Client: This site has a phenylalanine on a loop, just after a pair of glycines, beside helices bearing lysines and hydrophobic side chains. The target is 3-hydroxyisobutyrate dehydrogenase from Zizania palustris, and the binder is a 68-residue minibinder with three helices.

Target: MMLDAPMSGGVPAAEAGKLTFMVAKICNNMAMAISMLGVSEAFTLGQHLGIKHSVLTDIFNCSSARCWSSNTYNPVPGVMLGVPSSRNYDGGFTSKLMAKDLGLAMASASGVGFKCLIGSQALEIYRKLCDDGCELKDYSCAFRHYYASKDEK

Starting binder: SEREEIYAIAQEGAGELMYYEELIEATEDPDERAELRREYLERYEEVADFLLDAIENGYYTMAEFLSL

Consultant: That is the target's Phe93. Every structure and every effect on binding here is computed, with no experiment behind it. Mutations always refer to the binder, and each variant is compared with the parent sequence, the best design so far.

Client: Does Gly15Asp + Glu45Ile + Ala48Leu make this a weaker binder?

Consultant: Yes, it is predicted to be far weaker, with no reliable placement on the target. In the parent, helix 2's Glu45 forms salt bridges with target Lys96 and Lys100, which isoleucine cannot do. Binder Gly15 and Ala48 only graze the target, and larger residues might crowd it. The effects cannot be separated.

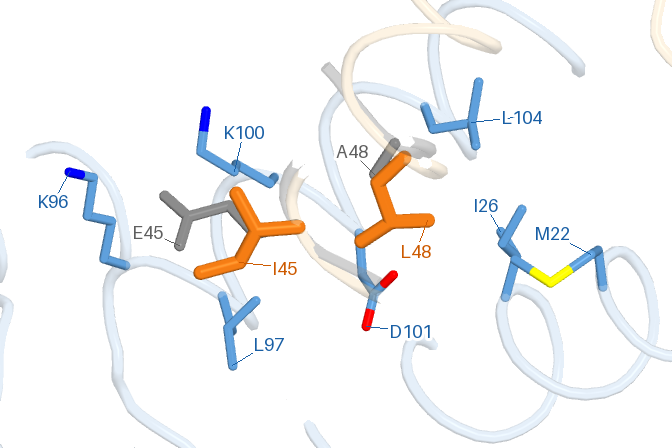
Glu45Ile and Ala48Leu near target Lys96, Lys100, Asp101 and Leu104, with old side chains gray, new ones orange and target residues blue. Only one of the repeated predictions is pictured each time, with dashes for its possible hydrogen bonds; a bond that most other predictions lack is treated as absent in the text.

Client: Could you tell me whether Leu41Ala + Leu51His is likely to hurt the interaction?

Consultant: Yes, it likely hurts, and the docking becomes uncertain. On helix 2, Leu41 lies against target Phe93 and Leu97, and Leu51 against target Leu19, Met22 and Leu104. Shortening one and making the other polar may both give up hydrophobic contact.

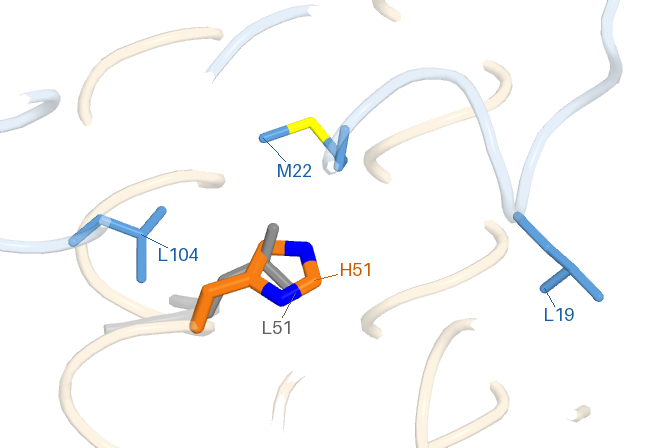
Leu51His with target Leu19, Met22 and Leu104.

Client: Frankly, is Glu22Phe + Arg37Tyr + Glu45Gln bad news for binding?

Consultant: Yes, predicted binding suffers, and no clear arrangement emerges. In the parent, binder Glu22 has no stable contact, and Arg37 only skims the target around Met2 and Gly92. Neutralizing Glu45 is a plausible cause, but it isn't tested alone.

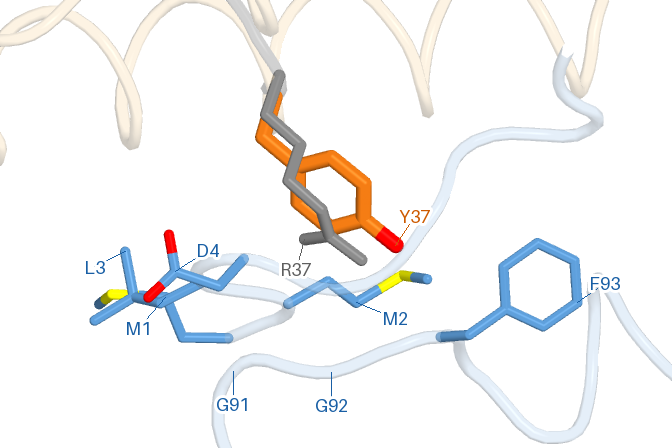
Arg37Tyr near target Met2, Leu3, Gly91 and Gly92.

Client: Would the Tyr44Asn + Glu45Gln variant be preferred over the parent sequence?

Consultant: No, the parent is predicted to bind far better, and the variant cannot be placed with confidence. Helix 2's Tyr44 leans on target Lys25 and hydrogen-bonds to target Asp101. Asparagine has much less reach, and glutamine again removes the neighboring negative charge.

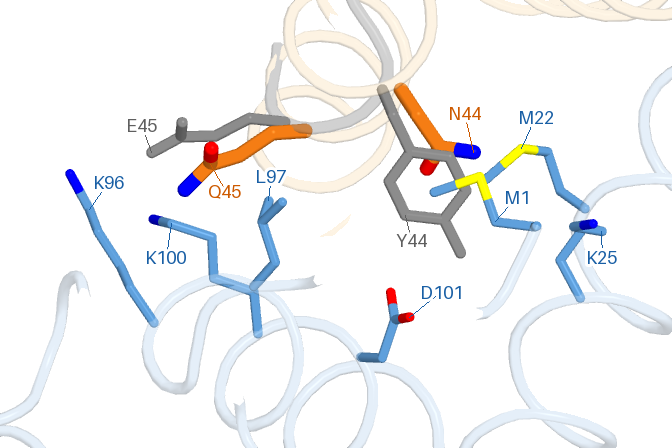
Tyr44Asn and Glu45Gln, overlaid on the parent's pose, with target Lys25, Lys96, Lys100 and Asp101.

Client: Would Gln11Arg + Leu17Asp + Glu45Trp hurt how this binder sticks?

Consultant: Yes, it's predicted to hurt badly, leaving no trustworthy complex. On helix 1, Gln11 touches target Lys18 and Leu19, and Leu17 meets target Phe21 and Met22. Arginine beside a lysine, aspartate on a hydrophobic patch and the loss of Glu45 could each contribute.

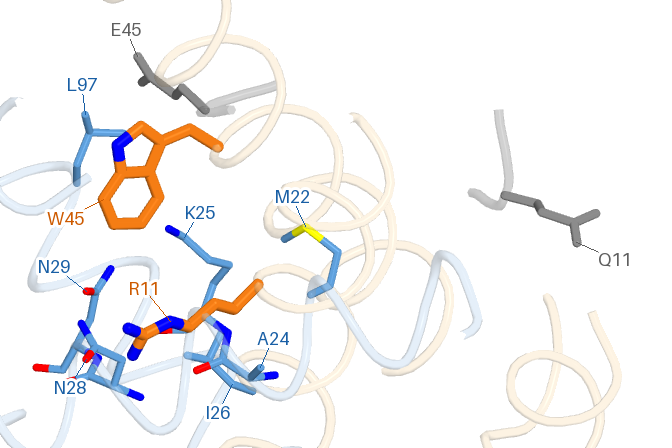
Glu45Trp and Gln11Arg, overlaid on the parent's pose, with target Met22, Lys25, Asn29 and Leu97.

Client: Does Tyr40Leu weaken binding?

Consultant: Yes, greatly, in the prediction, and the binding mode is left unresolved. Helix 2's Tyr40 only brushes target Lys25, so its contacts don't explain so large a loss.

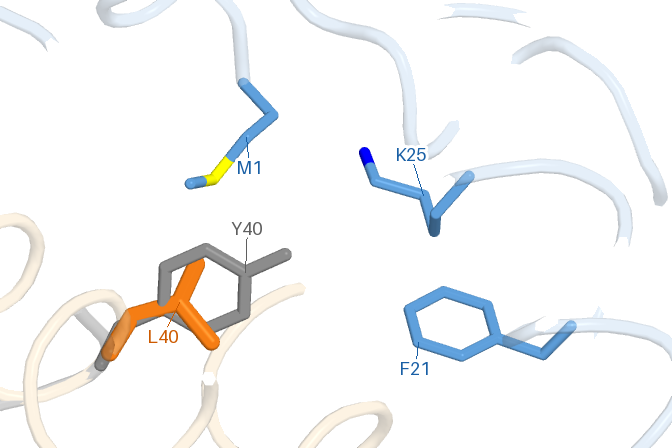
Tyr40Leu, overlaid on the parent's pose, with target Met1, Phe21 and Lys25.

Client: Is Gln11Asn + Arg37Tyr likely to hurt the interaction?

Consultant: No, it is expected to help. Tyr37, on helix 2, hydrogen-bonds to the backbone of target Ala5 and rests on target Met7 and Gly92, where arginine made only glancing contact. Asn11 keeps target Lys18 but leaves Leu19, which binder Ala14 picks up. The tyrosine's contacts may explain the gain, though neither mutation is isolated. Both enter the parent sequence.

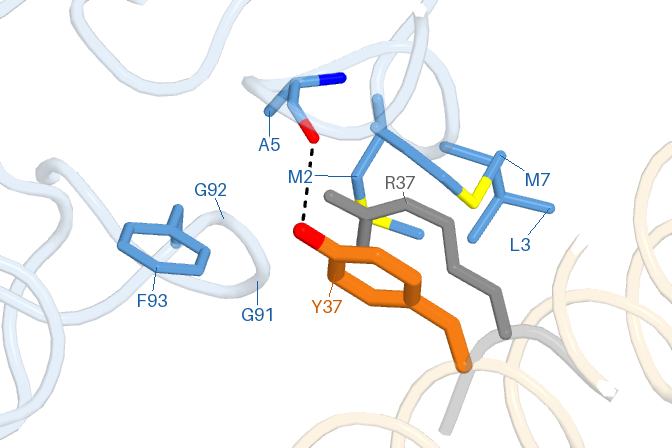
Arg37Tyr with target Ala5, Met7 and Gly92.

Client: Is Glu45Ala bad news?

Consultant: Yes, computed binding drops. Alanine still touches target Lys100, but the salt bridges to Lys96 and Lys100 and the contact with target Leu97 disappear. Binder Tyr37 also lets go of target Gly92. This lone mutation suggests that the lysines favor a long acidic partner, consistent with the earlier replacements here.

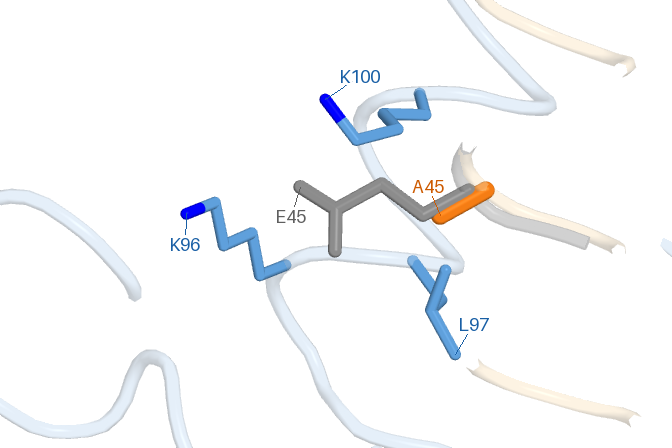
Glu45Ala with target Lys96, Leu97 and Lys100.

Client: Would Tyr44Lys be preferred over the parent?

Consultant: No, the parent is modelled as binding far better, and the variant has no dependable position. Tyr44 now sits against target Met22 and Phe93 and hydrogen-bonds to target Asn29 and Asp101. In this parent, a flexible lysine apparently cannot stand in for the ring and its hydroxyl.

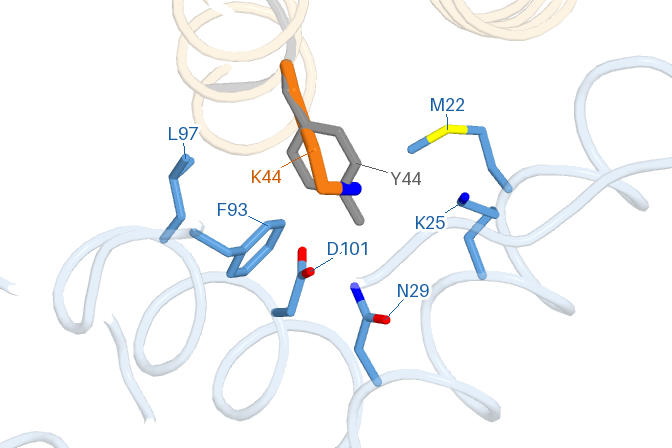
Tyr44Lys with target Met22, Asn29, Phe93 and Asp101.

Client: Would Leu66Arg hurt the binder's grip?

Consultant: Yes, it's predicted to hurt. Helix 3's Leu66 covers target Leu19, Thr20 and Val23, while arginine retains only Val23. Binder Ala14 gains target Met22, but a charged side chain seems a poor match for this largely hydrophobic patch.

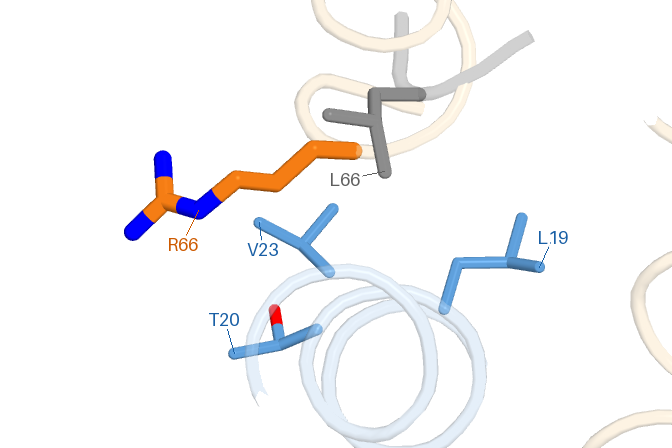
Leu66Arg with target Leu19, Thr20 and Val23.

Client: Does Tyr37Gln + Leu41Asn + Leu52Met make a weaker binder?

Consultant: No, a stronger one by prediction. Gln37 gives up the tyrosine's hydrogen bond and only skims the target loop. Asn41 leaves target Phe93 but keeps Leu97 and hydrogen-bonds to the backbone of Gly92. Further along helix 2, Met52 extends from target Leu104 to Gly103 and Ala107. Binder Tyr44 also gains target Leu97, while binder Leu51 loses Leu104. The new backbone bond and methionine's reach may outweigh the losses, and all three mutations carry forward together.

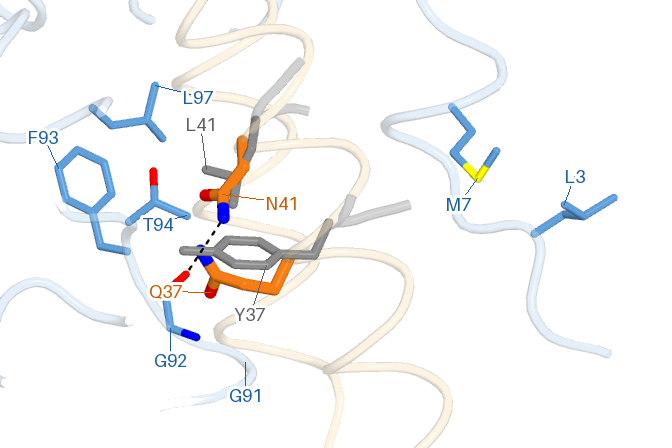
Tyr37Gln and Leu41Asn with target Gly91, Gly92, Phe93 and Leu97.

Client: Could you tell me whether Asn11Glu + Asn41Glu is likely to hurt?

Consultant: Yes, it likely does. Glu41 stays on target Leu97 but loses the bond to Gly92, perhaps because a carboxylate cannot donate a hydrogen bond as an amide can. Glu11 keeps target Lys18 but loses Leu19, which Asn11 reaches in this parent. Either change could be responsible.

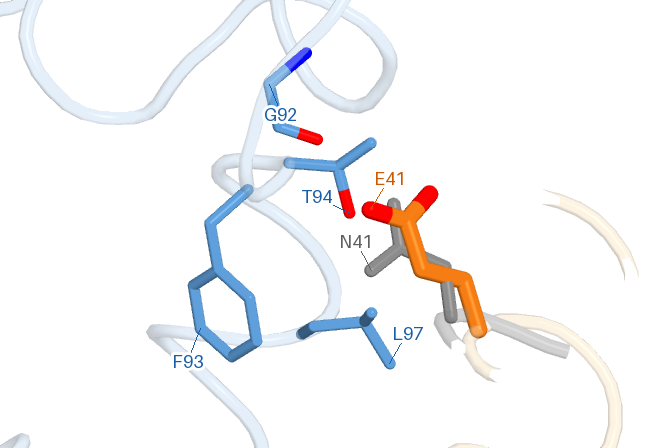
Asn41Glu with target Gly92, Phe93 and Leu97.

Client: Plainly, is Leu68Gln bad news for binding?

Consultant: No, good news: predicted binding rises, and Gln68 joins the parent sequence. Neither side chain at the binder's tail makes lasting contact with the target, so the interface offers no explanation.

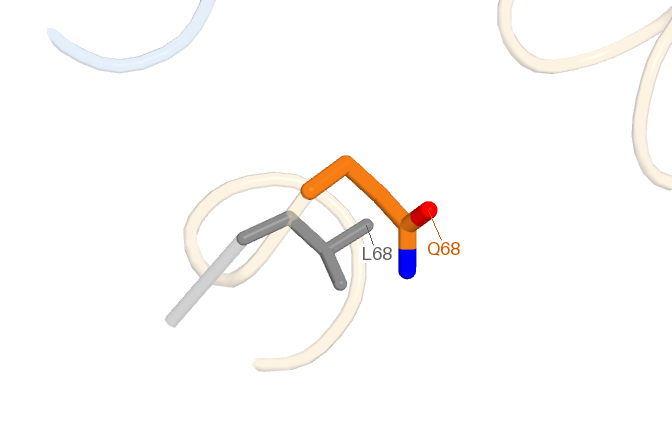
Leu68Gln, with no target residue close enough to be drawn.

Client: Would Tyr44Lys be preferred over this newer parent?

Consultant: No, neither is predicted to bind better. Lysine gives up target Met22, Lys25, Phe93 and the bond to Asn29, but keeps Leu97 and forms a salt bridge with Asp101. Binder Glu45 loses its bridge to target Lys100, while binder Ala14, Gln37 and Ala48 gain contacts. The same mutation was very costly earlier, so tolerance seems to depend on the surrounding sequence. Tyr44 stays.

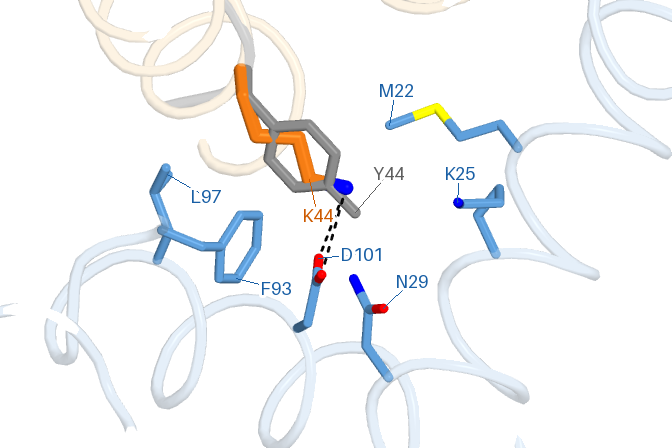
Tyr44Lys with target Lys25, Phe93, Leu97 and Asp101.

Client: Would Pro30Glu hurt how it sticks?

Consultant: No, likely no real effect. Position 30, early in helix 2, has no persistent contact with the target as either residue. The parent keeps its proline.

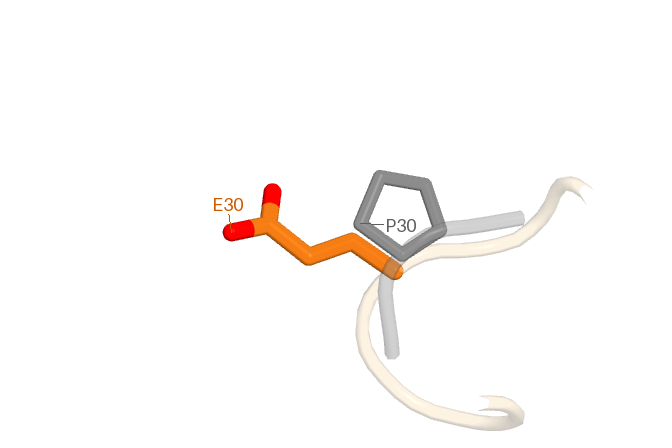
Pro30Glu, with no target residue near enough to show.

Client: Does Pro30Glu + Tyr44Lys weaken binding?

Consultant: No, predicted binding is about unchanged, although the binder shifts. Glu30 stays clear of the target, and Lys44 again pairs with target Asp101 while binder Glu45 loses its bridge to Lys100. Binder Ala14, Ala48 and Leu66 gain target Met22, Lys100 and Leu19 respectively, which may compensate. Neither mutation is kept.

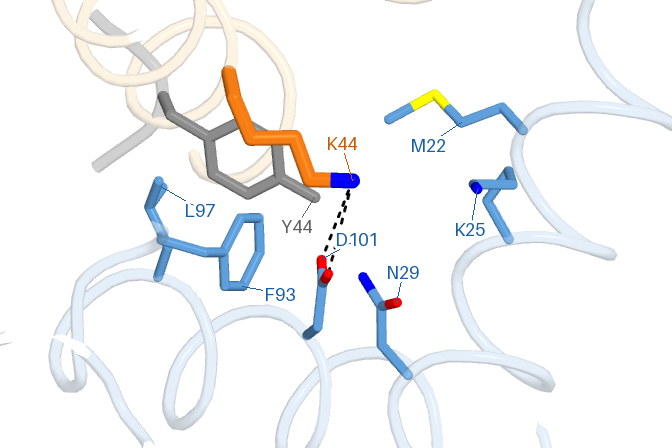
Tyr44Lys with target Met22, Asn29, Leu97 and Asp101.

Client: Is Leu17Ile likely to hurt the interaction?

Consultant: No, it should help, according to the prediction. In this parent Leu17 touches only target Met22, whereas isoleucine reaches Phe21 too. Binder Ala14, Glu21 and Gln37 also gain contact with target Met22, Lys25 and Gly92 respectively. Branching nearer the backbone may seat helix 1 more snugly. Ile17 carries forward.

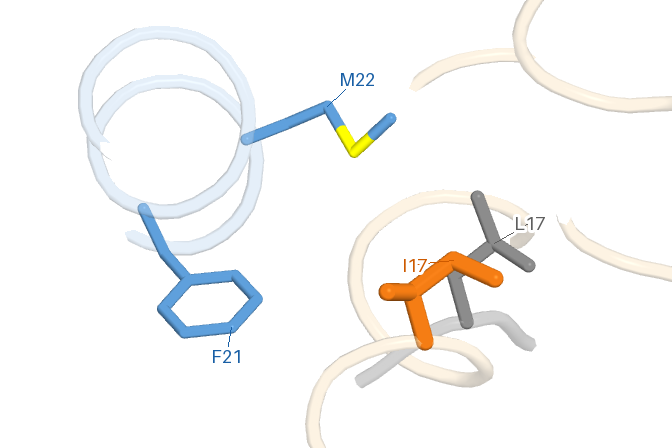
Leu17Ile with target Phe21 and Met22.

Client: Is Leu51Arg bad news?

Consultant: Yes, modelled binding suffers severely. Leu51 now only grazes target Leu19, Met22 and Leu104. Arginine does press against Met22, and binder Ala48 gains target Lys100, but binder Tyr7 and Ala14 lose target Leu19, and binder Glu21 loses its packing against Lys25. A long, charged residue in this hydrophobic space may dislodge helix 1.

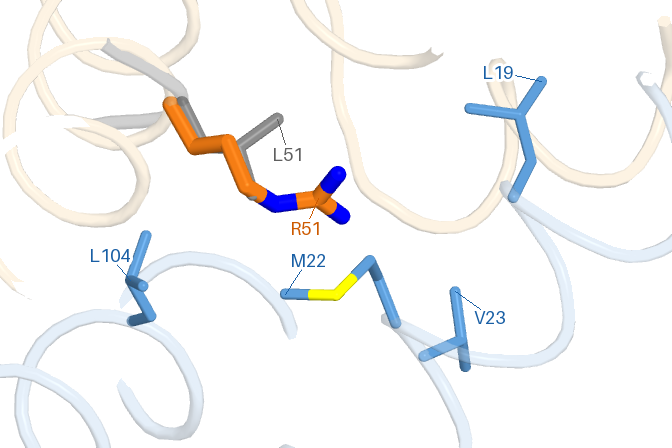
Leu51Arg with target Leu19, Met22, Val23 and Leu104.

Client: Would Asn11Asp be preferred over the parent sequence?

Consultant: No, they are expected to bind about equally. Asn11 here hydrogen-bonds to the backbone of target Glu15 and touches Glu15, Lys18 and Leu19. Aspartate keeps only Lys18 but forms a salt bridge with it, apparently an even trade. Asn11 stays.

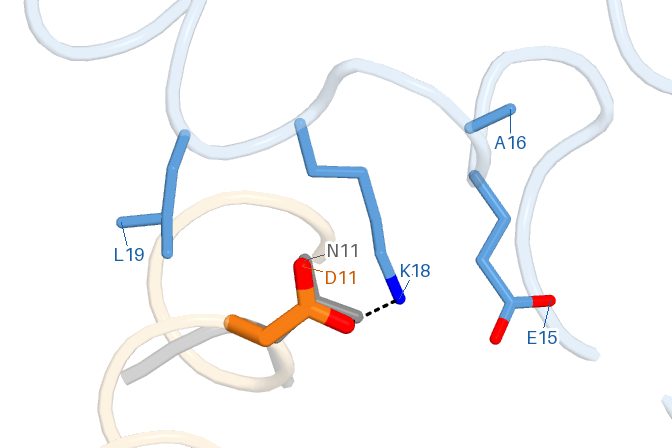
Asn11Asp with target Glu15, Lys18 and Leu19.

Client: Which design comes out best overall?

Consultant: The one carrying Gln11Asn + Leu17Ile + Arg37Gln + Leu41Asn + Leu52Met + Leu68Gln. It is predicted to bind far better than the start, with a confidently modelled interface.

Final binder: SEREEIYAIANEGAGEIMYYEELIEATEDPDERAELQREYNERYEEVADFLMDAIENGYYTMAEFLSQ

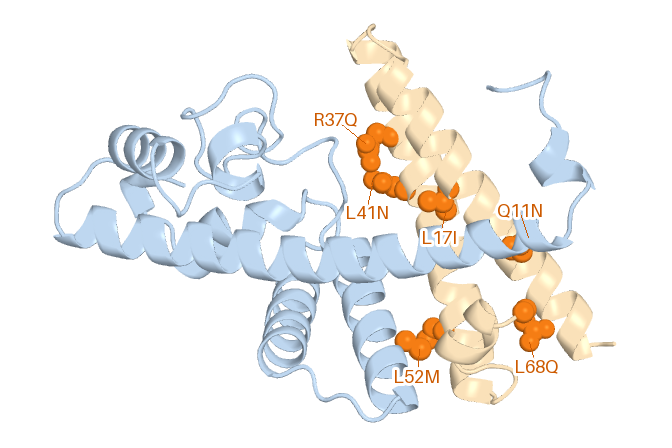
The whole final complex, with the target pale blue, the binder pale orange and side chains that differ from the start as orange spheres.

Client: So what does this target want from a binder?

Consultant: The predictions favor hydrophobic cover for target Leu19, Phe21, Met22 and Val23, supplied by binder Ile17, Met18, Val47, Met62, Phe65 and Leu66. They favor acids facing the target's lysines: Glu45 for Lys96 and Lys100 is the best supported, while Asp49 and Glu21 also pair with Lys100 and Lys25 in the model.

Target Asp101 suits a hydrogen-bonding or positive partner at binder position 44, where tyrosine is the safer choice and lysine matches it only in a later parent. Asparagine or aspartate serves at position 11. Asn41 against the target's Gly92 backbone and Met52 over target Leu104 are favored too, though only as part of a joint change.

The predictions argue against removing Glu45's charge, putting arginine at position 51 or 66, and swapping Tyr40 for leucine. Both binder Tyr40 and Leu51 show that a residue with only light contact can still be costly to replace.